# Varying a minibinder against a DUF1016 protein

The target is a DUF1016 N-terminal domain-containing protein from Prevotellaceae.

Target sequence: MSRQSLIQDLRQIIEQARVRVTATANYAQTMMYWHIGERINREVHDSQRAEYGKQIVSQVATQLQEEYGKKGFETRSIRRMMQFANFFADEQIVAQAARKLSWSHFIEVLPLKDDLQREFYITTEGDG

Starting binder: LEDFDFDFDIDGDGSPRELQRRLREGQMRFVDWLEDYFEERDETDDEEARRRLDRRFRRAQRRFRRFLRLIYRIVREQNQ

Folding the sequences together gives this model.
Amino acid sequence: MSRQSLIQDLRQIIEQARVRVTATANYAQTMMYWHIGERINREVHDSQRAEYGKQIVSQVATQLQEEYGKKGFETRSIRRMMQFANFFADEQIVAQAARKLSWSHFIEVLPLKDDLQREFYITTEGDG
Amino acid sequence: LEDFDFDFDIDGDGSPRELQRRLREGQMRFVDWLEDYFEERDETDDEEARRRLDRRFRRAQRRFRRFLRLIYRIVREQNQ
Repeated sequence: MSRQSLIQDLRQIIEQARVRVTATANYAQTMMYWHIGERINREVHDSQRAEYGKQIVSQVATQLQEEYGKKGFETRSIRRMMQFANFFADEQIVAQAARKLSWSHFIEVLPLKDDLQREFYITTEGDG
Repeated sequence: LEDFDFDFDIDGDGSPRELQRRLREGQMRFVDWLEDYFEERDETDDEEARRRLDRRFRRAQRRFRRFLRLIYRIVREQNQ
């Protein structure tokens, strides 16, 4: 009777599923942050008003904190999401990277006092 | 781990399509480099070797930022 072989097989099934759930959640969170940053960057760019970006970031942070809680939606976090989408402008490439790199890794790459924040916006929608 | 080496060569026309292609290429190379960097950093416990990796990372980050700023400047000037 190979009960230990059965238990080992079941252990592998459980652990692999748990790893996949965690990785899927991390990927989804990273891509949510990218899309939030990209959408706000596009809003600021379309307004063509330099001072609008400072106002909209604060307003968005307040509203999202009221609806979803303060954790993750502080003004600083929103600015990092915007920097993230500016620094990694191509969605397909960032999605590929997010399968291997965590949000913590991406934060290490982003400059904390980046002058690219509102001045830099490149769309990838026109890739023909 | 190789040094991040990206040859920013816009053949002088700087068309929107060429700029997007160069942007995608540069981002892909930088992401590929980052994956290798973080893997090697996780495998390195020697303090001197880690400091060398950090210097290479900062250099790579500066090169990619410079590349982005150049593309952004060209795009902005074309849209004026």

None of these binders has been made or assayed, so every structure and binding outcome is a prediction.

## 1. What does Q20R do to the starting binder?

Prediction: The variant ranks better and becomes the parent sequence. In binder helix 1, Gln20 hydrogen-bonds to the backbone of target Thr123, whereas Arg20 has no stable partner. The contacts do not explain the gain, though a positive charge may suit the target's acidic tail.

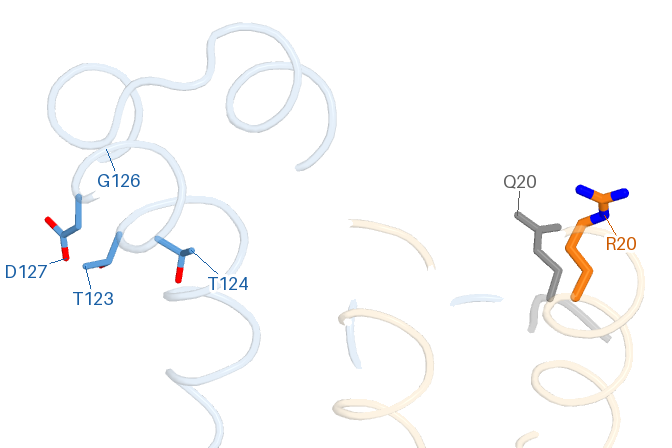
Q20R near target Thr123 and Asp127, with the old side chain gray, the new one orange and target residues blue. The close-ups each come from a single predicted structure, whose polar contacts are dashed; a bond that most other predictions lack is treated as absent in the text.

## 2. How does Q27A/Q61Y fare?

Prediction: It ranks far worse and is dropped. In the parent sequence, Gln27 in helix 1 hydrogen-bonds to the target backbone at Ala89 and Asp90, as Gln61 in helix 2 does at Val109. The variant cannot be placed reliably on the target; losing either amide could be responsible.

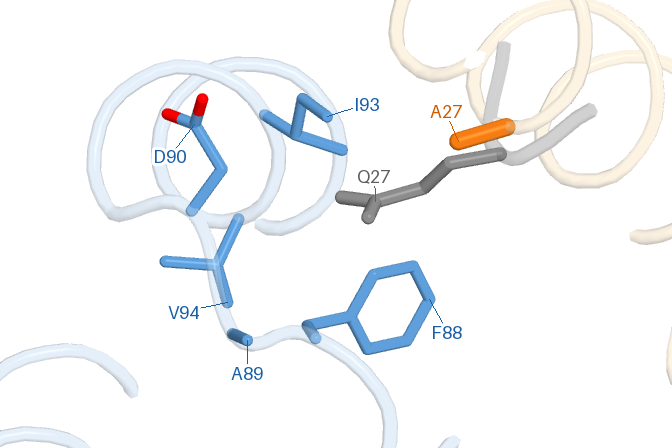
Q27A beside target Phe88, Ala89, Asp90 and Ile93.

## 3. What follows from M28R/R65D?

Prediction: By the model, this variant is more likely to bind, and both replacements carry forward. In helix 1, binder Arg28 keeps methionine's contact with target Ile93 and adds a hydrogen bond to target Gln96. In helix 2, binder Arg65 only grazes target Phe87, Pro111 and Lys113, while Asp65 rests against Phe87. The new bond or less repulsion from Lys113 may help, but neither replacement is tried alone.

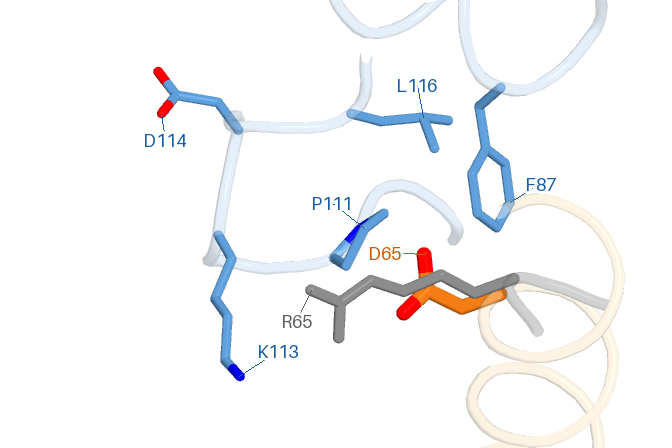
R65D with target Phe87, Pro111 and Lys113.

## 4. Where does Q61R rank?

Prediction: It ranks worse, so the parent sequence stands. Binder Arg61 retains glutamine's hydrogen bonds to the target backbone at Val109 and Leu110 and adds one at Glu108, but binder Arg76 loses its salt bridge to target Glu119. Accommodating the longer side chain may cost more than the extra bond returns.

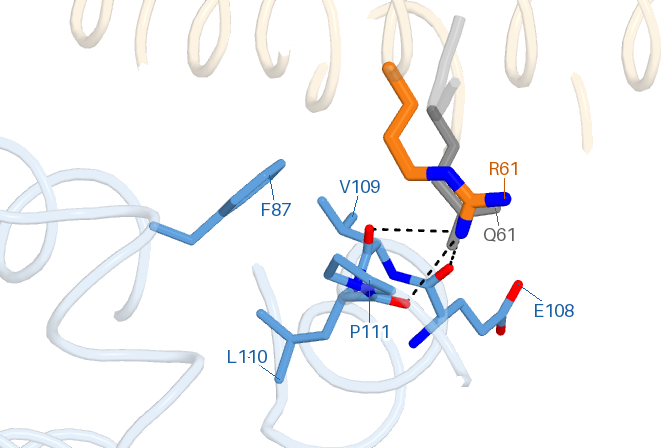
Q61R alongside target Glu108, Val109 and Leu110.

## 5. What happens with L23A/E35I?

Prediction: The ranking is about the same, and neither helix 1 replacement is kept. Binder Ala23 lacks leucine's contact with target Phe120. Binder Ile35 still lies against target Lys100 and Leu101, without glutamate's salt bridge to the lysine. Neither lost interaction appears essential.

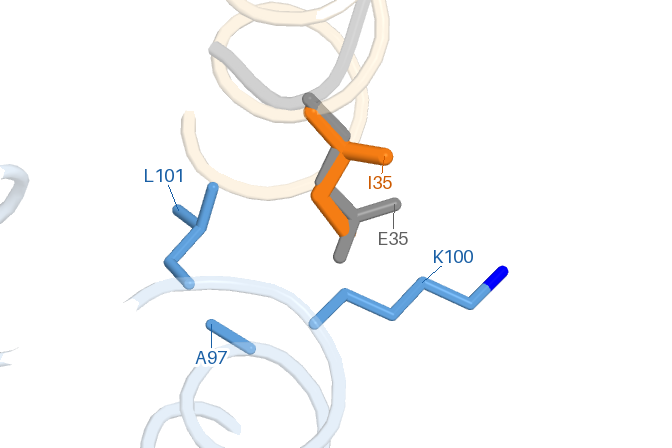
E35I next to target Lys100 and Leu101.

## 6. How does R20F compare?

Prediction: The model finds it far less likely to bind, and Arg20 stays. Where that arginine brushes target Thr123 and Thr124, binder Phe20 settles against Thr124. The contacts hardly explain so large a drop, but an uncharged ring may be a poor match for this polar, acidic stretch.

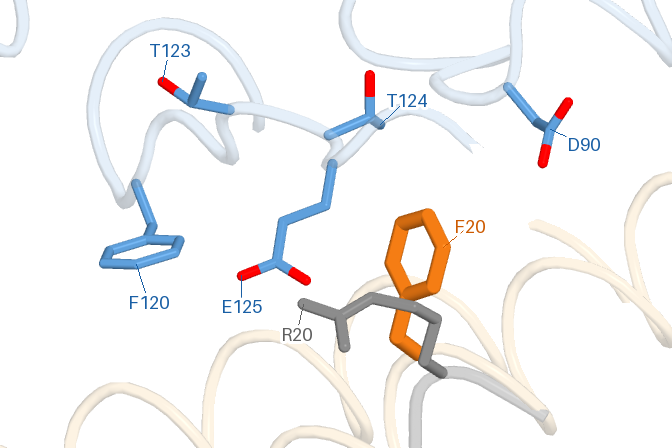
R20F near target Thr123, Thr124 and Glu125.

## 7. What is the effect of F38E/L68Q?

Prediction: This variant ranks far worse and is set aside. In the parent sequence, Phe38 in helix 1 covers target Leu101, His105 and Val109, while Leu68 in helix 2 meets target Phe87 and Leu116. No dependable bound arrangement emerges for the variant, plausibly because polar side chains now face largely hydrophobic patches.

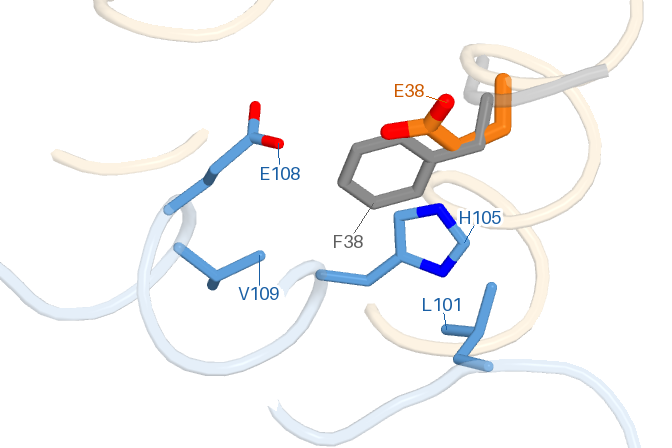
F38E overlaid on the parent sequence's pose, with target Leu101, His105 and Val109.

## 8. What does R24L/Q61K change?

Prediction: Binding becomes far less likely in the model, so neither replacement stays. In helix 1, binder Leu24 touches target Asp90 and Ile93 but forfeits arginine's salt bridge to Asp90. Binder Lys61 leans on target Val109 without glutamine's hydrogen bonds to the backbone. Either polar loss could matter.

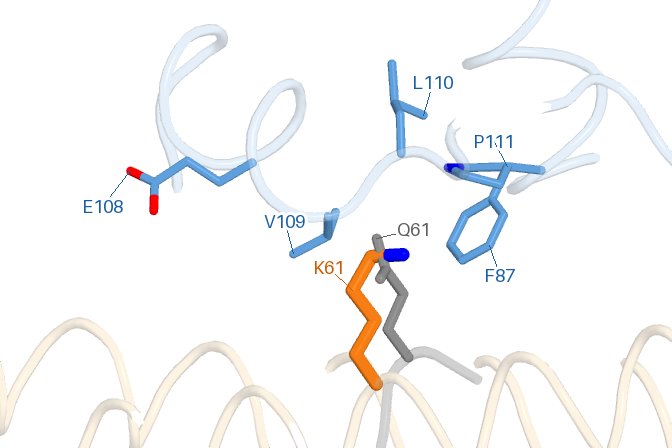
Q61K beside target Val109 and Leu110.

## 9. How does R69A fare?

Prediction: It ranks far worse, and Arg69 is retained. This binder helix 2 arginine forms a salt bridge with target Asp115 and lies along target Leu116. Alanine holds on to neither, suggesting that the charge, the reach or both are important.

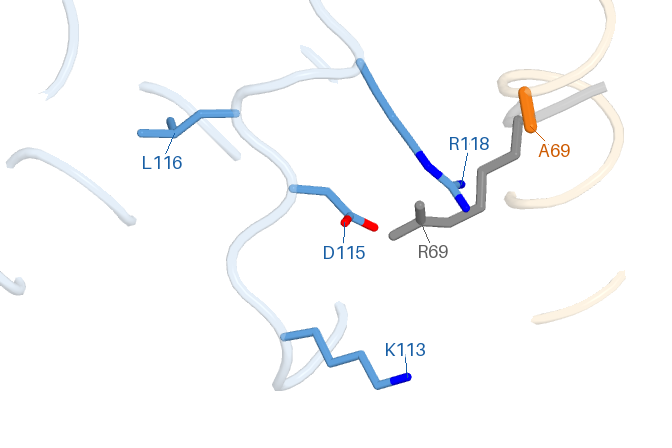
R69A with target Asp115 and Leu116.

## 10. Where does D65E rank?

Prediction: It ranks about level with the parent sequence, which keeps Asp65. Either acidic binder residue rests against target Phe87, so the extra methylene seems to matter little.

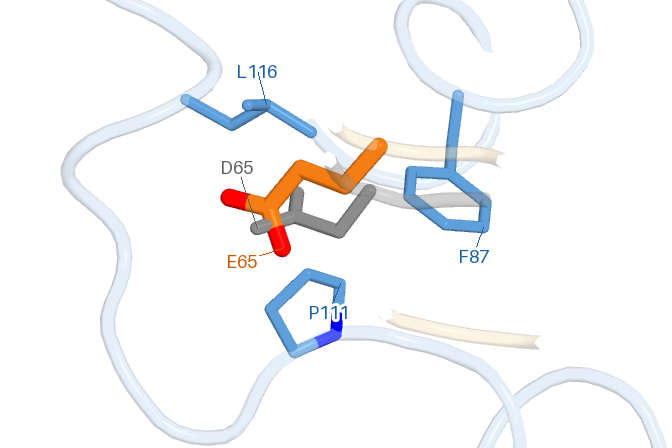
D65E near target Phe87, Pro111 and Leu116.

## 11. What happens with G12E/F64Y?

Prediction: The pair ranks better, and both replacements join the parent sequence. In helix 2, binder Tyr64 preserves phenylalanine's packing against target Phe87 and adds a hydrogen bond to that residue's backbone. Binder position 12, in a loop, has no lasting target contact before or after. The new hydroxyl offers a plausible explanation, though Glu12 may also contribute.

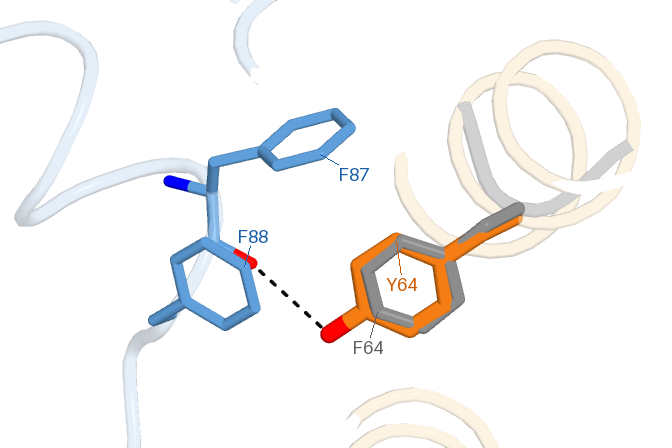
F64Y beside target Phe87 and Phe88.

## 12. What follows from F38S/V75H?

Prediction: By the model, the variant is far less likely to bind, and it is discarded. Binder Ser38 only skims target Leu101 and His105, losing phenylalanine's contact with target Val109. In helix 2, binder His75 meets target Phe120 instead of valine's partners, Glu119 and Ile122. Lost packing at either site could explain the fall.

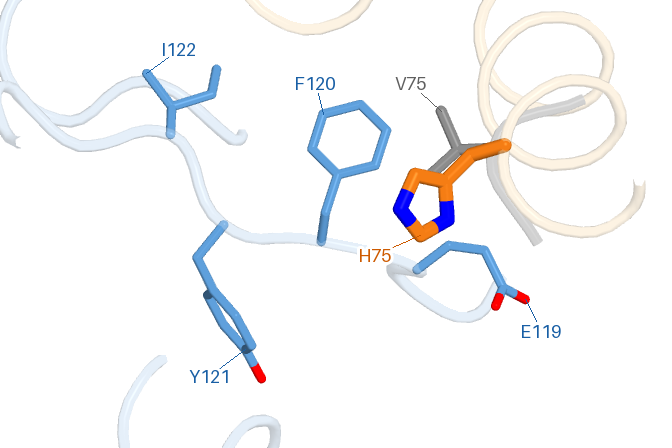
V75H among target Glu119, Phe120 and Ile122.

## 13. How does F30M/F38E compare?

Prediction: It ranks far worse, leaving the parent sequence unchanged. Before replacement, binder Phe30 in helix 1 sits against target Phe88 and Val109, sharing the valine with binder Phe38. The variant's placement is too uncertain to assign contacts. Removing both rings probably disrupts this hydrophobic cluster, though their separate costs are unknown.

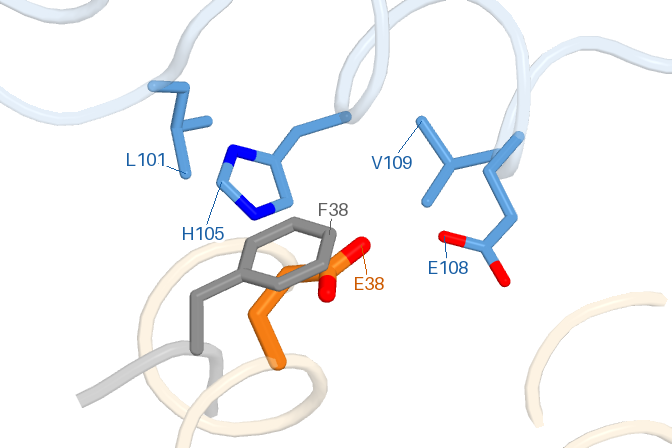
F38E with target Leu101, His105, Glu108 and Val109.

## 14. What does P16M/R41Y do?

Prediction: The variant ranks worse and is not kept. At one end of binder helix 1, Met16 trades proline's packing against target Tyr121 for a glancing contact with target Ile122. At the other, binder Tyr41 loses arginine's salt bridge to target Glu108 and finds no steady substitute. Either change may loosen the helix's hold.

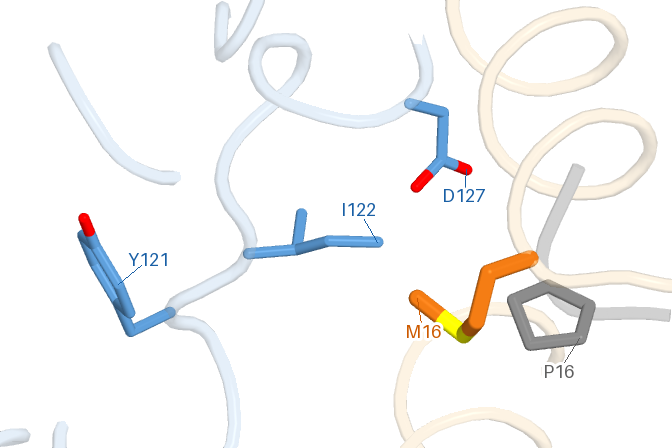
P16M near target Tyr121 and Ile122.

## 15. What is the effect of Q61E?

Prediction: The model rates binding far less likely, so Gln61 remains. Binder Glu61 makes only faint contacts and loses the hydrogen bond to the backbone of target Val109. The likely reason is that glutamate, despite its similar shape, lacks the amide's ability to donate a hydrogen bond to a carbonyl oxygen.

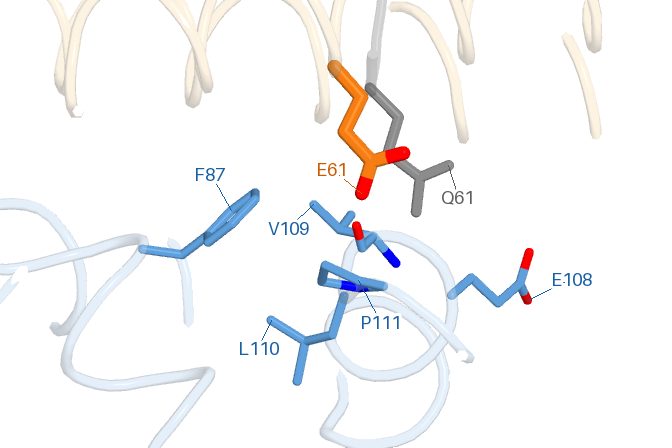
Q61E alongside target Val109, Leu110 and Pro111.

## 16. How does R17L/R20K fare?

Prediction: It is about as likely to bind, by the model, and the parent sequence stays. Both binder helix 1 arginines form salt bridges with target Asp127 before replacement. Afterwards, binder Leu17 has no regular partner, and Lys20 lies against target Phe120 and Glu125. Those bridges seem dispensable, at least while position 20 stays positive.

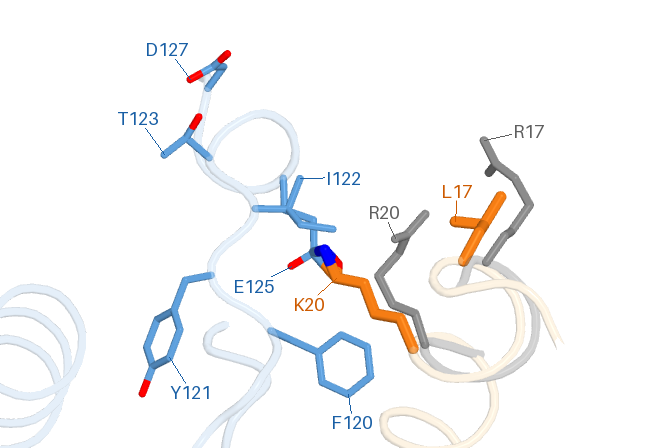
R17L/R20K with target Phe120, Glu125 and Asp127.

## 17. What does L34I/F57L change?

Prediction: The ranking is essentially unchanged, and neither replacement is adopted. In helix 1, binder Ile34 keeps leucine's contacts with target Phe88 and Val109 and adds Leu101. In helix 2, binder Leu57 retains phenylalanine's contact with target Val109 but not Glu108. These sites appear to tolerate modest hydrophobic exchanges.

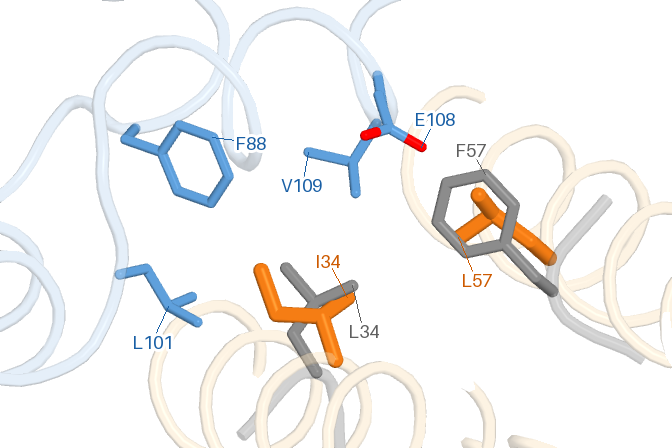
L34I/F57L around target Phe88, Leu101, Glu108 and Val109.

## 18. Where does F38M rank?

Prediction: It ranks far worse, and Phe38 stays. Binder Met38 still touches target Leu101 and His105 but misses Val109. This single replacement suggests that hydrophobicity alone is insufficient here, and that the broad, rigid ring fills the patch better than a flexible chain.

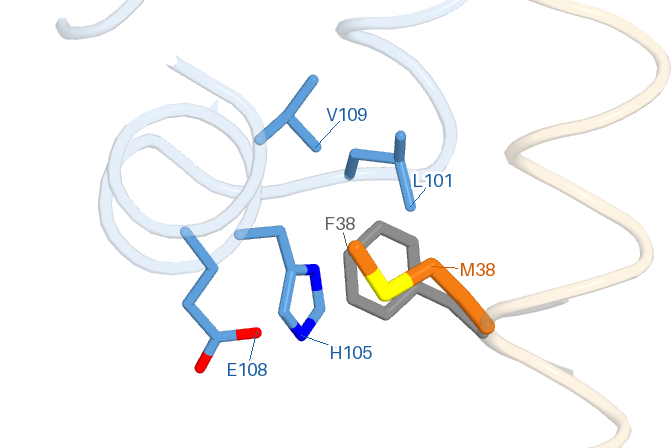
F38M beside target Leu101, His105 and Val109.

## Which design ranks best overall?

Variant 11, carrying G12E/Q20R/M28R/F64Y/R65D, ranks far better than the starting binder, and its interface is predicted with confidence.

Final sequence: LEDFDFDFDIDEDGSPRELRRRLREGQRRFVDWLEDYFEERDETDDEEARRRLDRRFRRAQRRYDRFLRLIYRIVREQNQ

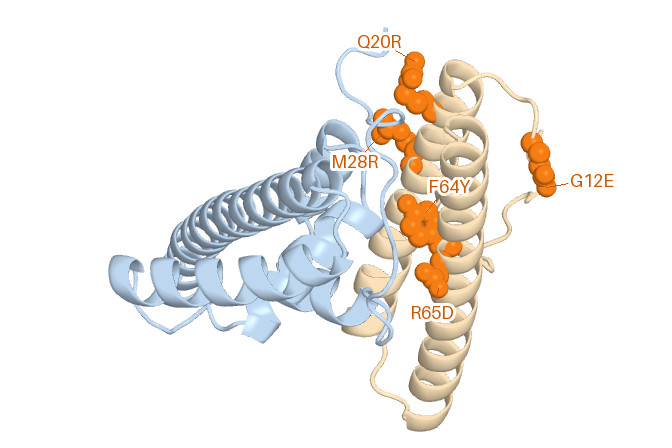
The whole final complex, with the target pale blue, the binder pale orange and side chains that differ from the start as orange spheres.

## What does this target want from a binder?

The predictions favor a hydrophobic binder face against target Phe87, Phe88, Leu101 and Val109. Binder Phe38 has the clearest support, since every variant lacking it ranks far worse. Binder Phe30 and Leu68 extend this face but are never varied alone, while positions 34 and 57 accept isoleucine and leucine together.

Around that face, the predictions favor hydrogen bonds to the target backbone, most clearly from binder Gln61 and, on evidence from paired replacements, from Gln27 and Tyr64. They also favor binder Arg69 opposite target Asp115 and a positive side chain at binder position 20. Support for binder Arg24, Arg28, Arg41 and an acid at 65 is less direct.

By the model, the binder changes to avoid are removing the ring at 38, putting either charge at 61, trimming 69 to alanine and placing phenylalanine at 20.